Biochemist: The target is mannose-6-phosphate isomerase from Pseudomonadota: MIQPSQPDNPRTQRPWGWYETVSEAPGFKIKRIGVHPGQQISLQKHRHRAEHWVVVQGVAHVTLDEQVFDLTVGQACDIALGQVHRLANQTPDAVEIVEVQFGDELREDDIIRLSDDYGRL

The starting nanobody is: QVQLVESGGGSVQAGGSLRLSCAASGNISRINTMGWFRQGPGKEREGVASIIRRDGKAYYTDSVKGRFTISQDNAKNTIYLQMNSLKPEDTAMYFCAGFGLYTYEDDYKGPANYWGRGTQVTVSS

Modelled complex:
Amino acid sequence: MIQPSQPDNPRTQRPWGWYETVSEAPGFKIKRIGVHPGQQISLQKHRHRAEHWVVVQGVAHVTLDEQVFDLTVGQACDIALGQVHRLANQTPDAVEIVEVQFGDELREDDIIRLSDDYGRL
Amino acid sequence: QVQLVESGGGSVQAGGSLRLSCAASGNISRINTMGWFRQGPGKEREGVASIIRRDGKAYYTDSVKGRFTISQDNAKNTIYLQMNSLKPEDTAMYFCAGFGLYTYEDDYKGPANYWGRGTQVTVSS
């Protein structure tokens, strides 16, 4: 069941930007994600969800496993379950995507950040 | 820590040109992207141009495309903004910015953002 948005449904602010849950129901969640100029979200993967990203503002710099590429407004990419990914903004303008999450357990703490900060150190 | 020092601001008539410089010093190895931002009277700060240090790829906000050029001299750790065909609406304090990499950090840590003190550009009609 999709819940309607509420008048004061706040964004969650982060130093790199913000995110906002737009709608969710069993099996999916829709978010808006904004990334400030020069910022990025951590390199990460998820155990229980796949994602679809559509760029709605700006130019998104995307890492997807070993691939790195840009997406412009209207362009999209799919992120498979367990696939390594990162969203970055290398431009002077804001970047915004709409993210659709698919899965049977869609929790905000389902994030495996790739701590390749040289874990042997 | 990183220091960014802007220079080259001043007053110019519409249609004129100015060249801004931003010298970076300190531990700049963490800076991936550098850029120019500006804030006009009574306005929010807005991005102008950015450049990727590694490969020199540049991006511009729409209002300056074709008039402004960002460039870099990595031997001097300096970026430049060549501003041509200046308009009164380009009047602003111009800030140099440097953005660090989140090579191992996540979305819960603050960004490694560095800002200069700014240089004033005034374009008269």
């Amino acid at each position: 069941m999709i819940q309607p948005s509420q008048p004061d449904n706040p964004r969650t602010q982060r130093p790199w930007g913000w995110y906002e849950t737009v709608s969710e129901a069993p099996g999916f969640k829709i978010k808006r994600i904004g990334v400030h100029p020069g910022q990025q979200i951590s390199l990460q993967k998820h155990r229980h969800r796949a994602e679809h990203w559509v760029v709605v503002q700006g130019v998104a710099h995307v890492t997807l496993d070993e691939q790195v590429f840009d997406l412009t407004v209207g362009q999209a990419c799919d992120i498979a379950l367990g696939q390594v990914h990162r969203l970055a903004n290398q431009t002077p303008d804001a970047v915004e995507i709409v993210e659709v999450q698919f899965g049977d357990e869609l929790r905000e703490d389902d994030i495996i950040r790739l701590s390749d900060d040289y874990g042997r150190l | 820590q990183v220091q960014l020092v802007e220079s080259g601001g001043g007053s110019v008539q519409a249609g004129g040109s100015l060249r801004l410089s931003c010298a970076a010093s300190g531990n700049i190895s963490r800076i991936n992207t550098m850029g120019w931002f500006r804030q006009g009277p009574g306005k929010e700060r807005e991005g102008v141009a950015s450049i990727i240090r590694r490969d020199g790829k540049a991006y511009y906000t729409d209002s300056v495309k074709g008039r402004f050029t960002i460039s870099q001299d990595n031997a001097k750790n300096t970026i430049y903004l060549q501003m041509n065909s200046l308009k009164p609406e380009d009047t602003a304090m111009y800030f140099c910015a440097g953005f660090g990499l989140y090579t191992y950090e996540d979305d819960y840590k603050g960004p490694a953002n560095y800002w200069g003190r700014g240089t004033q550009v005034t374009v008269s009609s």

Structural biologist: All structures and effects on binding here are computed, with nothing measured at the bench.

Biochemist: The first round pairs F99S with E105R. Binder Phe99 rests on target Pro37 and Gly38, while Glu105 grazes target Ser42. What happens?

Structural biologist: The calculation strongly disfavors the pair and finds no reliable binding position. Losing the ring against Pro37 and Gly38 is a plausible cause, but the charge reversal could also contribute.

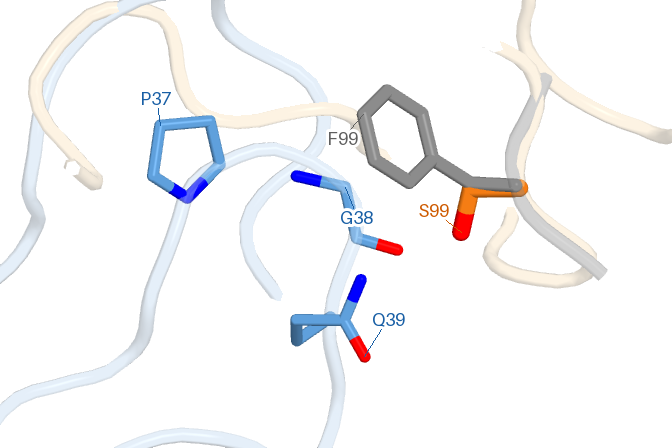
F99S is overlaid on the earlier pose near target Pro37, Gly38 and Gln39, with the old side chain gray, the new one orange and target residues blue. The close-ups each come from a single predicted structure, whose polar contacts are dashed; the text follows the consensus of the predictions, so the two can differ.

Biochemist: What about F99W alone, putting a larger ring against target Pro37 and Gly38?

Structural biologist: It is disfavored, so the starting design remains the current lead. Trp99 keeps both contacts, reaches target Gln39 and hydrogen-bonds to the Pro37 backbone, but the binder shifts. Accommodating the bulk may cost more than those additions return.

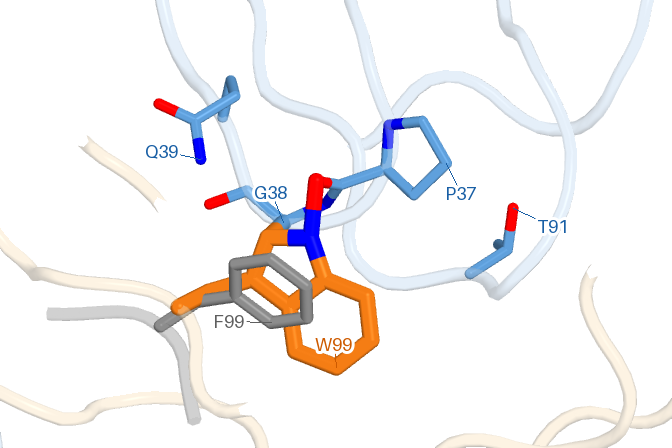
F99W is shown with target Pro37, Gly38, Gln39 and Thr91.

Biochemist: And L101H? That CDR3 leucine only brushes target Gln40.

Structural biologist: The calculation is essentially indifferent, and the swap is not kept. Histidine brushes Gln40 just as lightly, suggesting that neither side chain contributes much.

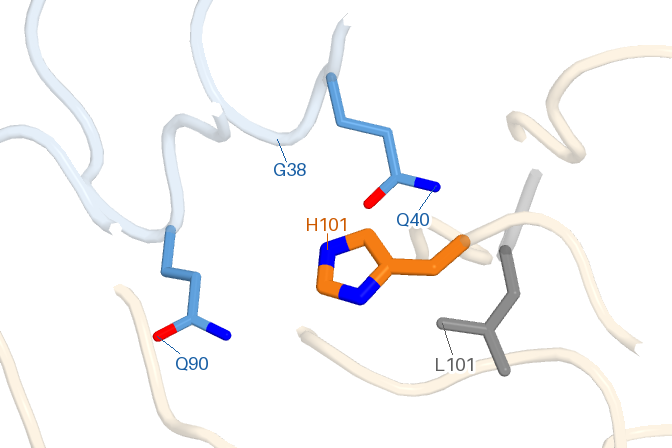
L101H is shown with target Gly38, Gln40 and Gln90.

Biochemist: Next come S50Y and Y59I in CDR2. Ser50 hydrogen-bonds to the backbone of target Gln90 and touches Thr91. The binder's Tyr59 lies against both and hydrogen-bonds to target Asp70.

Structural biologist: Together they are heavily disfavored, and the binder cannot be placed with confidence. Isoleucine cannot supply the bond to Asp70, and tyrosine may crowd the space that serine fits. Either could be responsible.

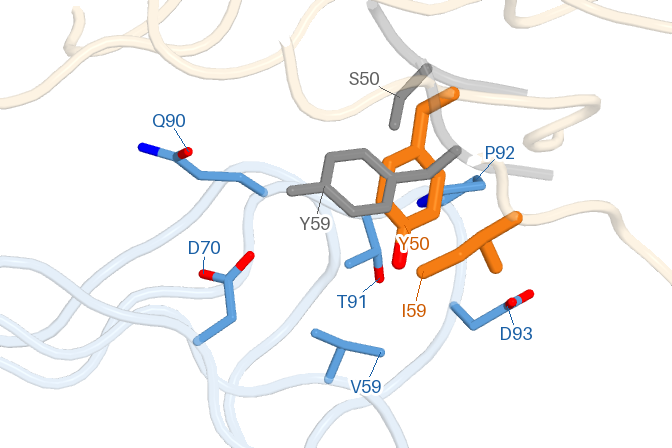
Y59I and S50Y are shown with target Asp70, Gln90, Thr91 and Pro92.

Biochemist: How do E105V and N113D fare? Binder Glu105 skims target Ser42, and binder Asn113 hydrogen-bonds to target Gln39.

Structural biologist: They are disfavored by a wide margin, with no dependable pose. Aspartate adds a charge and lacks asparagine's hydrogen-bond donor, which might spoil the link to Gln39, though the valine's effect cannot be separated.

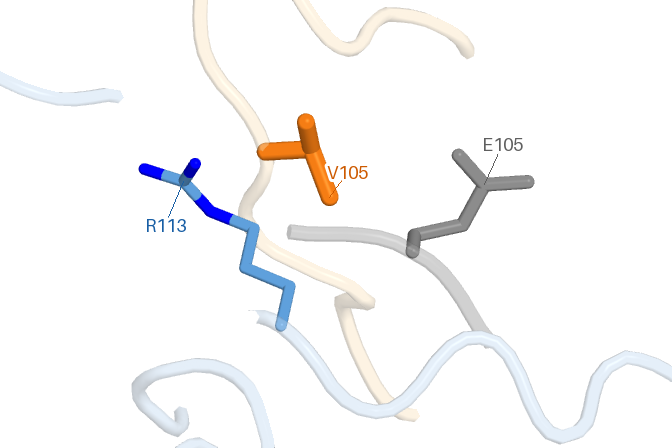
E105V is overlaid on the earlier pose beside target Arg113.

Biochemist: This round combines T33I in CDR1 with T103D in CDR3. The threonines lightly touch target Gln90 and Asp116, respectively.

Structural biologist: The calculation favors this pair, which becomes part of the current lead. Ile33 settles against target Gln90, while Asp103 makes no lasting target contact. The larger, nonpolar isoleucine may cover the glutamine's carbon chain better, but neither swap is tested alone.

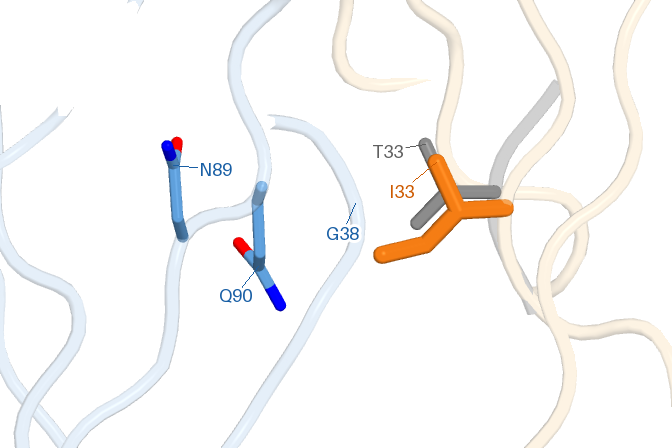
T33I is shown with target Gly38, Asn89 and Gln90.

Biochemist: What does A112P do? That CDR3 alanine has no consistent contact with the target.

Structural biologist: It is sharply disfavored, leaving no trustworthy pose. Direct contacts don't explain this. Proline restricts the backbone and removes an amide hydrogen, so it may distort the loop beside binder Asn113.

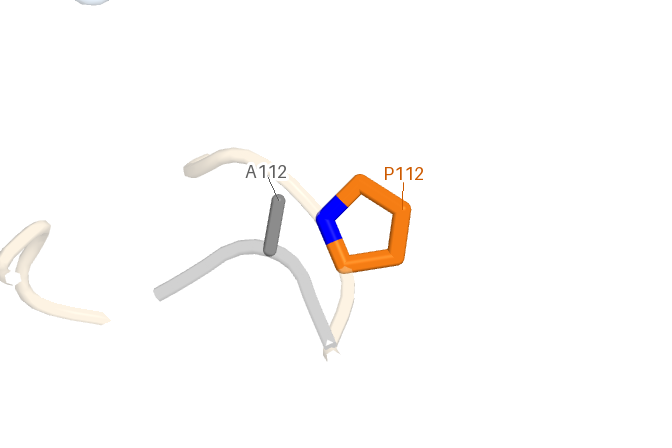
A112P is shown with no target residue near enough to draw.

Biochemist: Now R54G comes with F99W. In the current lead, Arg54 has no regular target partner, and Phe99 sits against target Gly38.

Structural biologist: The combination is strongly disfavored. Trp99 contacts target Pro37 and Gly38 and bonds to the Pro37 backbone, and again the binder moves. Gly54 finds no partner. Tryptophan is already disfavored alone, and glycine may add a cost by loosening CDR2.

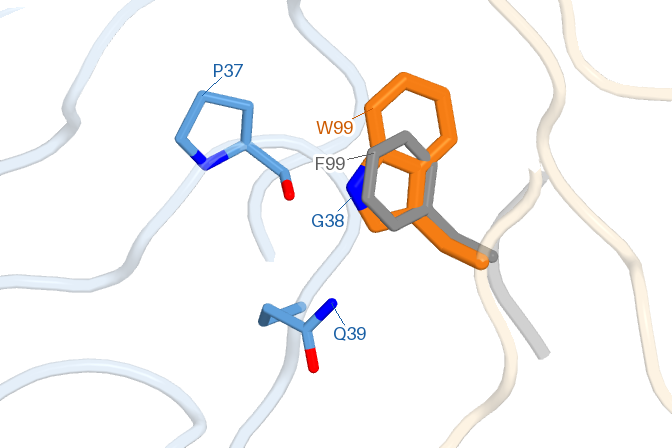
F99W is shown with target Pro37, Gly38 and Gln39.

Biochemist: What about Y59A with Y104T? Binder Tyr59 now hydrogen-bonds to target Asp70 and Gln90 while covering Gln90 and Thr91. Binder Tyr104 leans on target Leu114 and Ser115.

Structural biologist: The calculation heavily disfavors them and cannot settle on a placement. Two broad rings give way to small side chains, probably stripping packing from two patches at once.

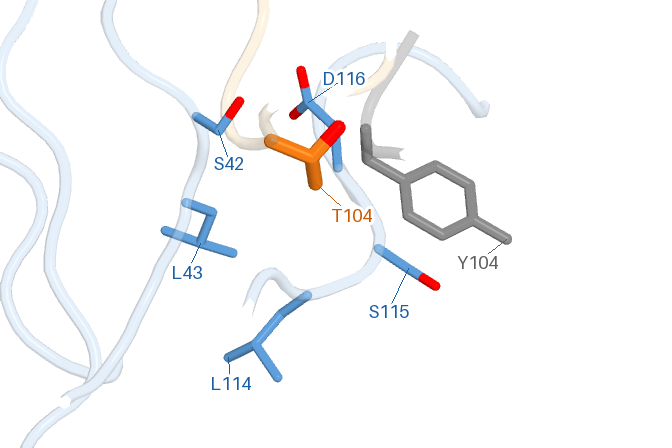
Y104T is overlaid on the earlier pose near target Ser42, Leu114, Ser115 and Asp116.

Biochemist: Then D55N and G110A? Binder Asp55 has no stable target contact, and Gly110 just reaches target Pro15.

Structural biologist: These are favored, and both join the current lead. Asn55 still lacks a partner and Ala110 still only grazes Pro15, although binder Ile33 gains contact with target Gly38. The local contacts explain little. Alanine might stiffen CDR3, or removing a negative charge might help.

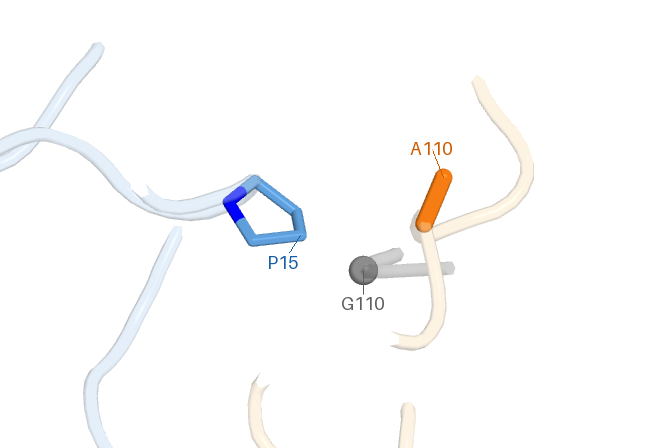
G110A is shown near target Pro15, with the old binder overlaid on the new pose.

Biochemist: How does R54F do alone? The binder's arginine now makes glancing contact with target Gly119.

Structural biologist: It is greatly disfavored, with no convincing pose. So faint a contact hardly accounts for that. Perhaps a rigid, hydrophobic ring suits this spot less than a flexible, charged chain.

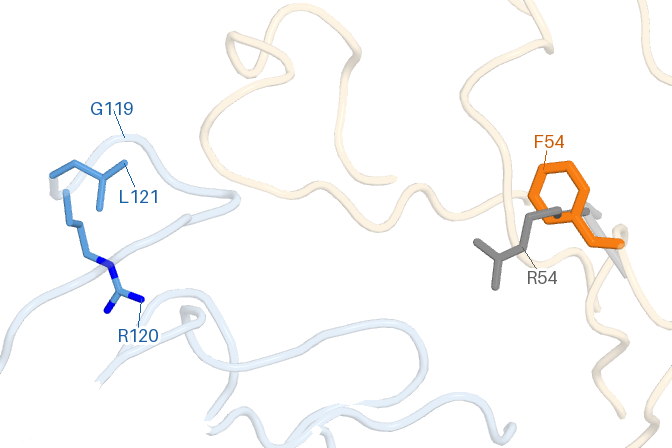
R54F is shown with target Gly119, Arg120 and Leu121.

Biochemist: And R54Q with Y59I? That changes the arginine near target Gly119 and the tyrosine engaging target Asp70, Gln90 and Thr91.

Structural biologist: This round is also strongly disfavored, and the binder's position is uncertain. Glutamine stays polar but drops the charge, while isoleucine gives up both ring and hydroxyl. The tyrosine has more obvious interactions to lose, but both swaps may matter.

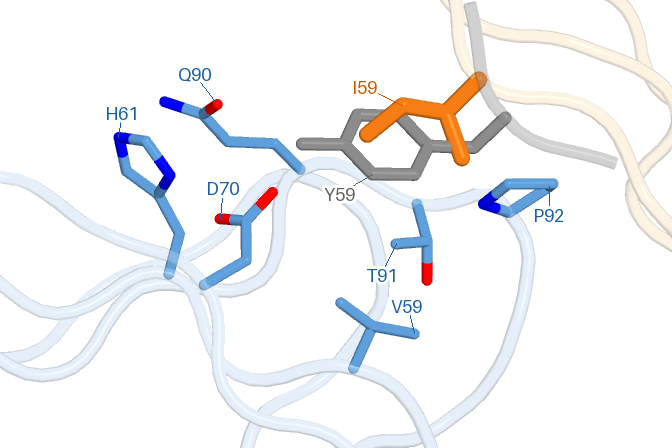
Y59I is shown with target His61, Asp70, Gln90 and Thr91.

Biochemist: F99G removes the binder side chain lying on target Pro37 and Gly38. What follows?

Structural biologist: The calculation disfavors it severely. Gly99 holds no lasting contact and the binder shifts, with its Tyr104 picking up target Trp16. Alongside the serine and tryptophan variants, this suggests that phenylalanine is large enough to cover the patch without displacing the binder.

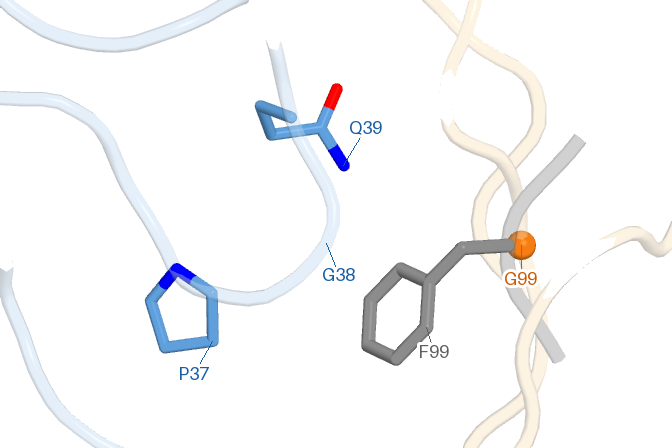
F99G is shown with target Pro37, Gly38 and Gln39.

Biochemist: What about I52V, in CDR2? The isoleucine presses against target Gln90.

Structural biologist: Valine is favored and enters the current lead. It keeps the Gln90 contact with one carbon fewer. The contacts show no clear reason, though a smaller branched side chain may let its neighbors fit more comfortably.

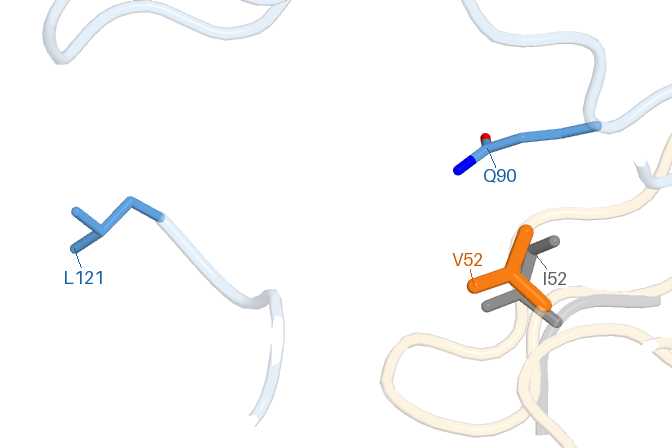
I52V is shown with target Gln90 and Leu121.

Biochemist: Next are N32D and R54T. Binder Asn32 brushes target Arg120, and binder Arg54 now lies against that same arginine, positive beside positive.

Structural biologist: The pair is disfavored by a large margin. Neither new residue keeps a consistent target contact, although binder Leu101 gains packing against target Gln40. Removing repulsion and adding an acid sounds attractive, but no salt bridge appears. Arg54 may offer packing or loop support that outweighs the repulsion, or Asp32 may carry its own cost.

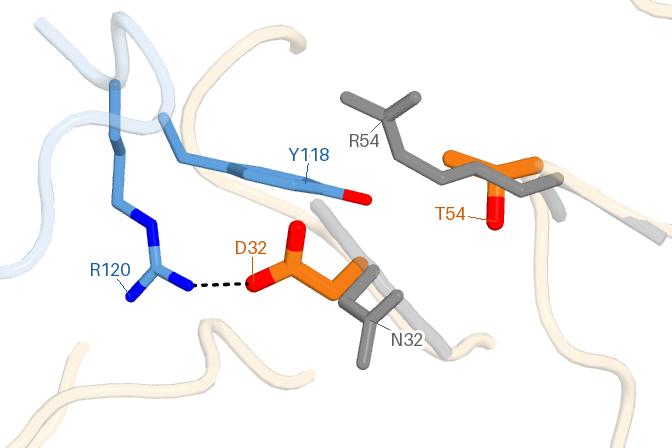
R54T and N32D are shown with target Tyr118 and Arg120.

Biochemist: How about S50L with Y59F? Binder Ser50 bonds to the target's Gln90 backbone, and binder Tyr59 to target Asp70 and Gln90. Both touch target Thr91.

Structural biologist: The calculation disfavors them. Leu50 meets target Thr91 and Pro92, and Phe59 still covers Gln90 and Thr91, but the hydrogen bonds from both positions disappear. Binder Phe99 also loses target Pro37. Nonpolar packing apparently does not make up for what the hydroxyls provide.

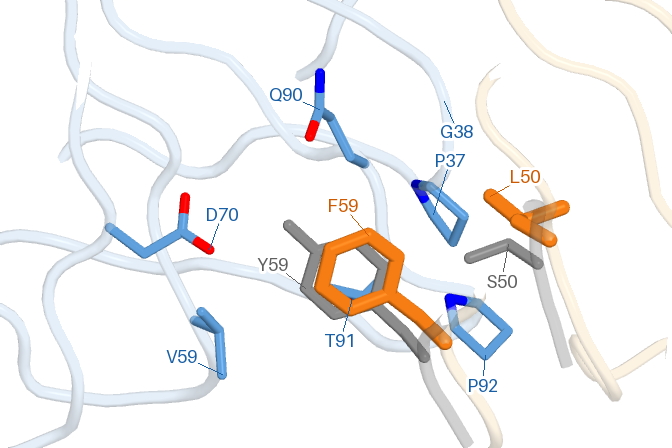
Y59F and S50L are shown with target Pro37, Asp70, Gln90, Thr91 and Pro92.

Biochemist: And Y59V alone, replacing the tyrosine that bonds to target Asp70 and Gln90 and rests on Thr91?

Structural biologist: It is heavily disfavored, and no reliable pose emerges, so changing this position alone is enough to upset the prediction. Valine probably lacks the reach and flat surface needed. Among the replacements here, only the phenylalanine variant keeps a defined pose, which suggests that the ring matters.

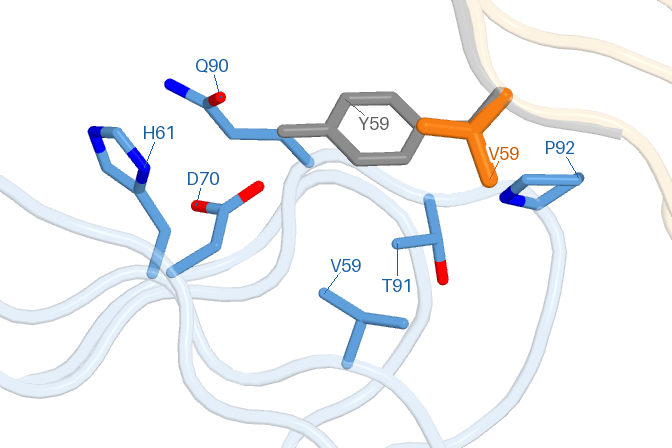
Y59V is overlaid on the earlier pose near target Asp70, Gln90 and Thr91.

Biochemist: Which design comes out best overall?

Structural biologist: The one carrying T33I, I52V, D55N, T103D and G110A. The calculation strongly favors it over the start and is confident of its interface. Its sequence is: QVQLVESGGGSVQAGGSLRLSCAASGNISRINIMGWFRQGPGKEREGVASIVRRNGKAYYTDSVKGRFTISQDNAKNTIYLQMNSLKPEDTAMYFCAGFGLYDYEDDYKAPANYWGRGTQVTVSS

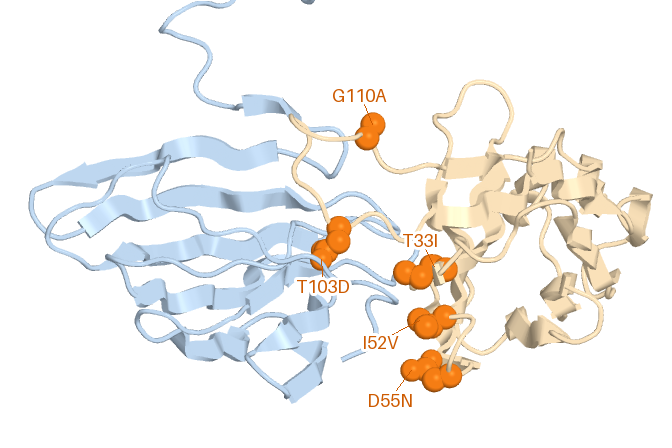
The whole final complex shows the target in pale blue, the binder in pale orange and the changed side chains as orange spheres.

Biochemist: So what does this target want from a binder?

Structural biologist: The predictions favor two aromatic anchors on the binder. Tyr59 lays a ring over target Gln90 and Thr91 and offers a hydroxyl to Asp70. Phe99 covers target Pro37 and Gly38, where both tryptophan and glycine do worse. Around target Gln90, the preferred design has small, hydrogen-bonding Ser50 and branched, nonpolar Ile33 and Val52.

Further modelled contacts surround these. Binder Phe37 meets target Pro37, and binder Ala110 meets target Pro15. The binder's Lys57 forms a salt bridge with target Asp70, while its Thr61 and Asn113 hydrogen-bond to target Asp93 and Gln39, respectively. None of these binder positions is tested individually.

The predictions argue against shrinking either anchor, removing the hydroxyls at binder positions 50 and 59 together, or putting proline at 112. They also favor keeping binder Arg54 despite its like-charged neighbor, although only its swap to phenylalanine is isolated. The computed gains come from modest changes that leave the anchors and their hydrogen bonds in place.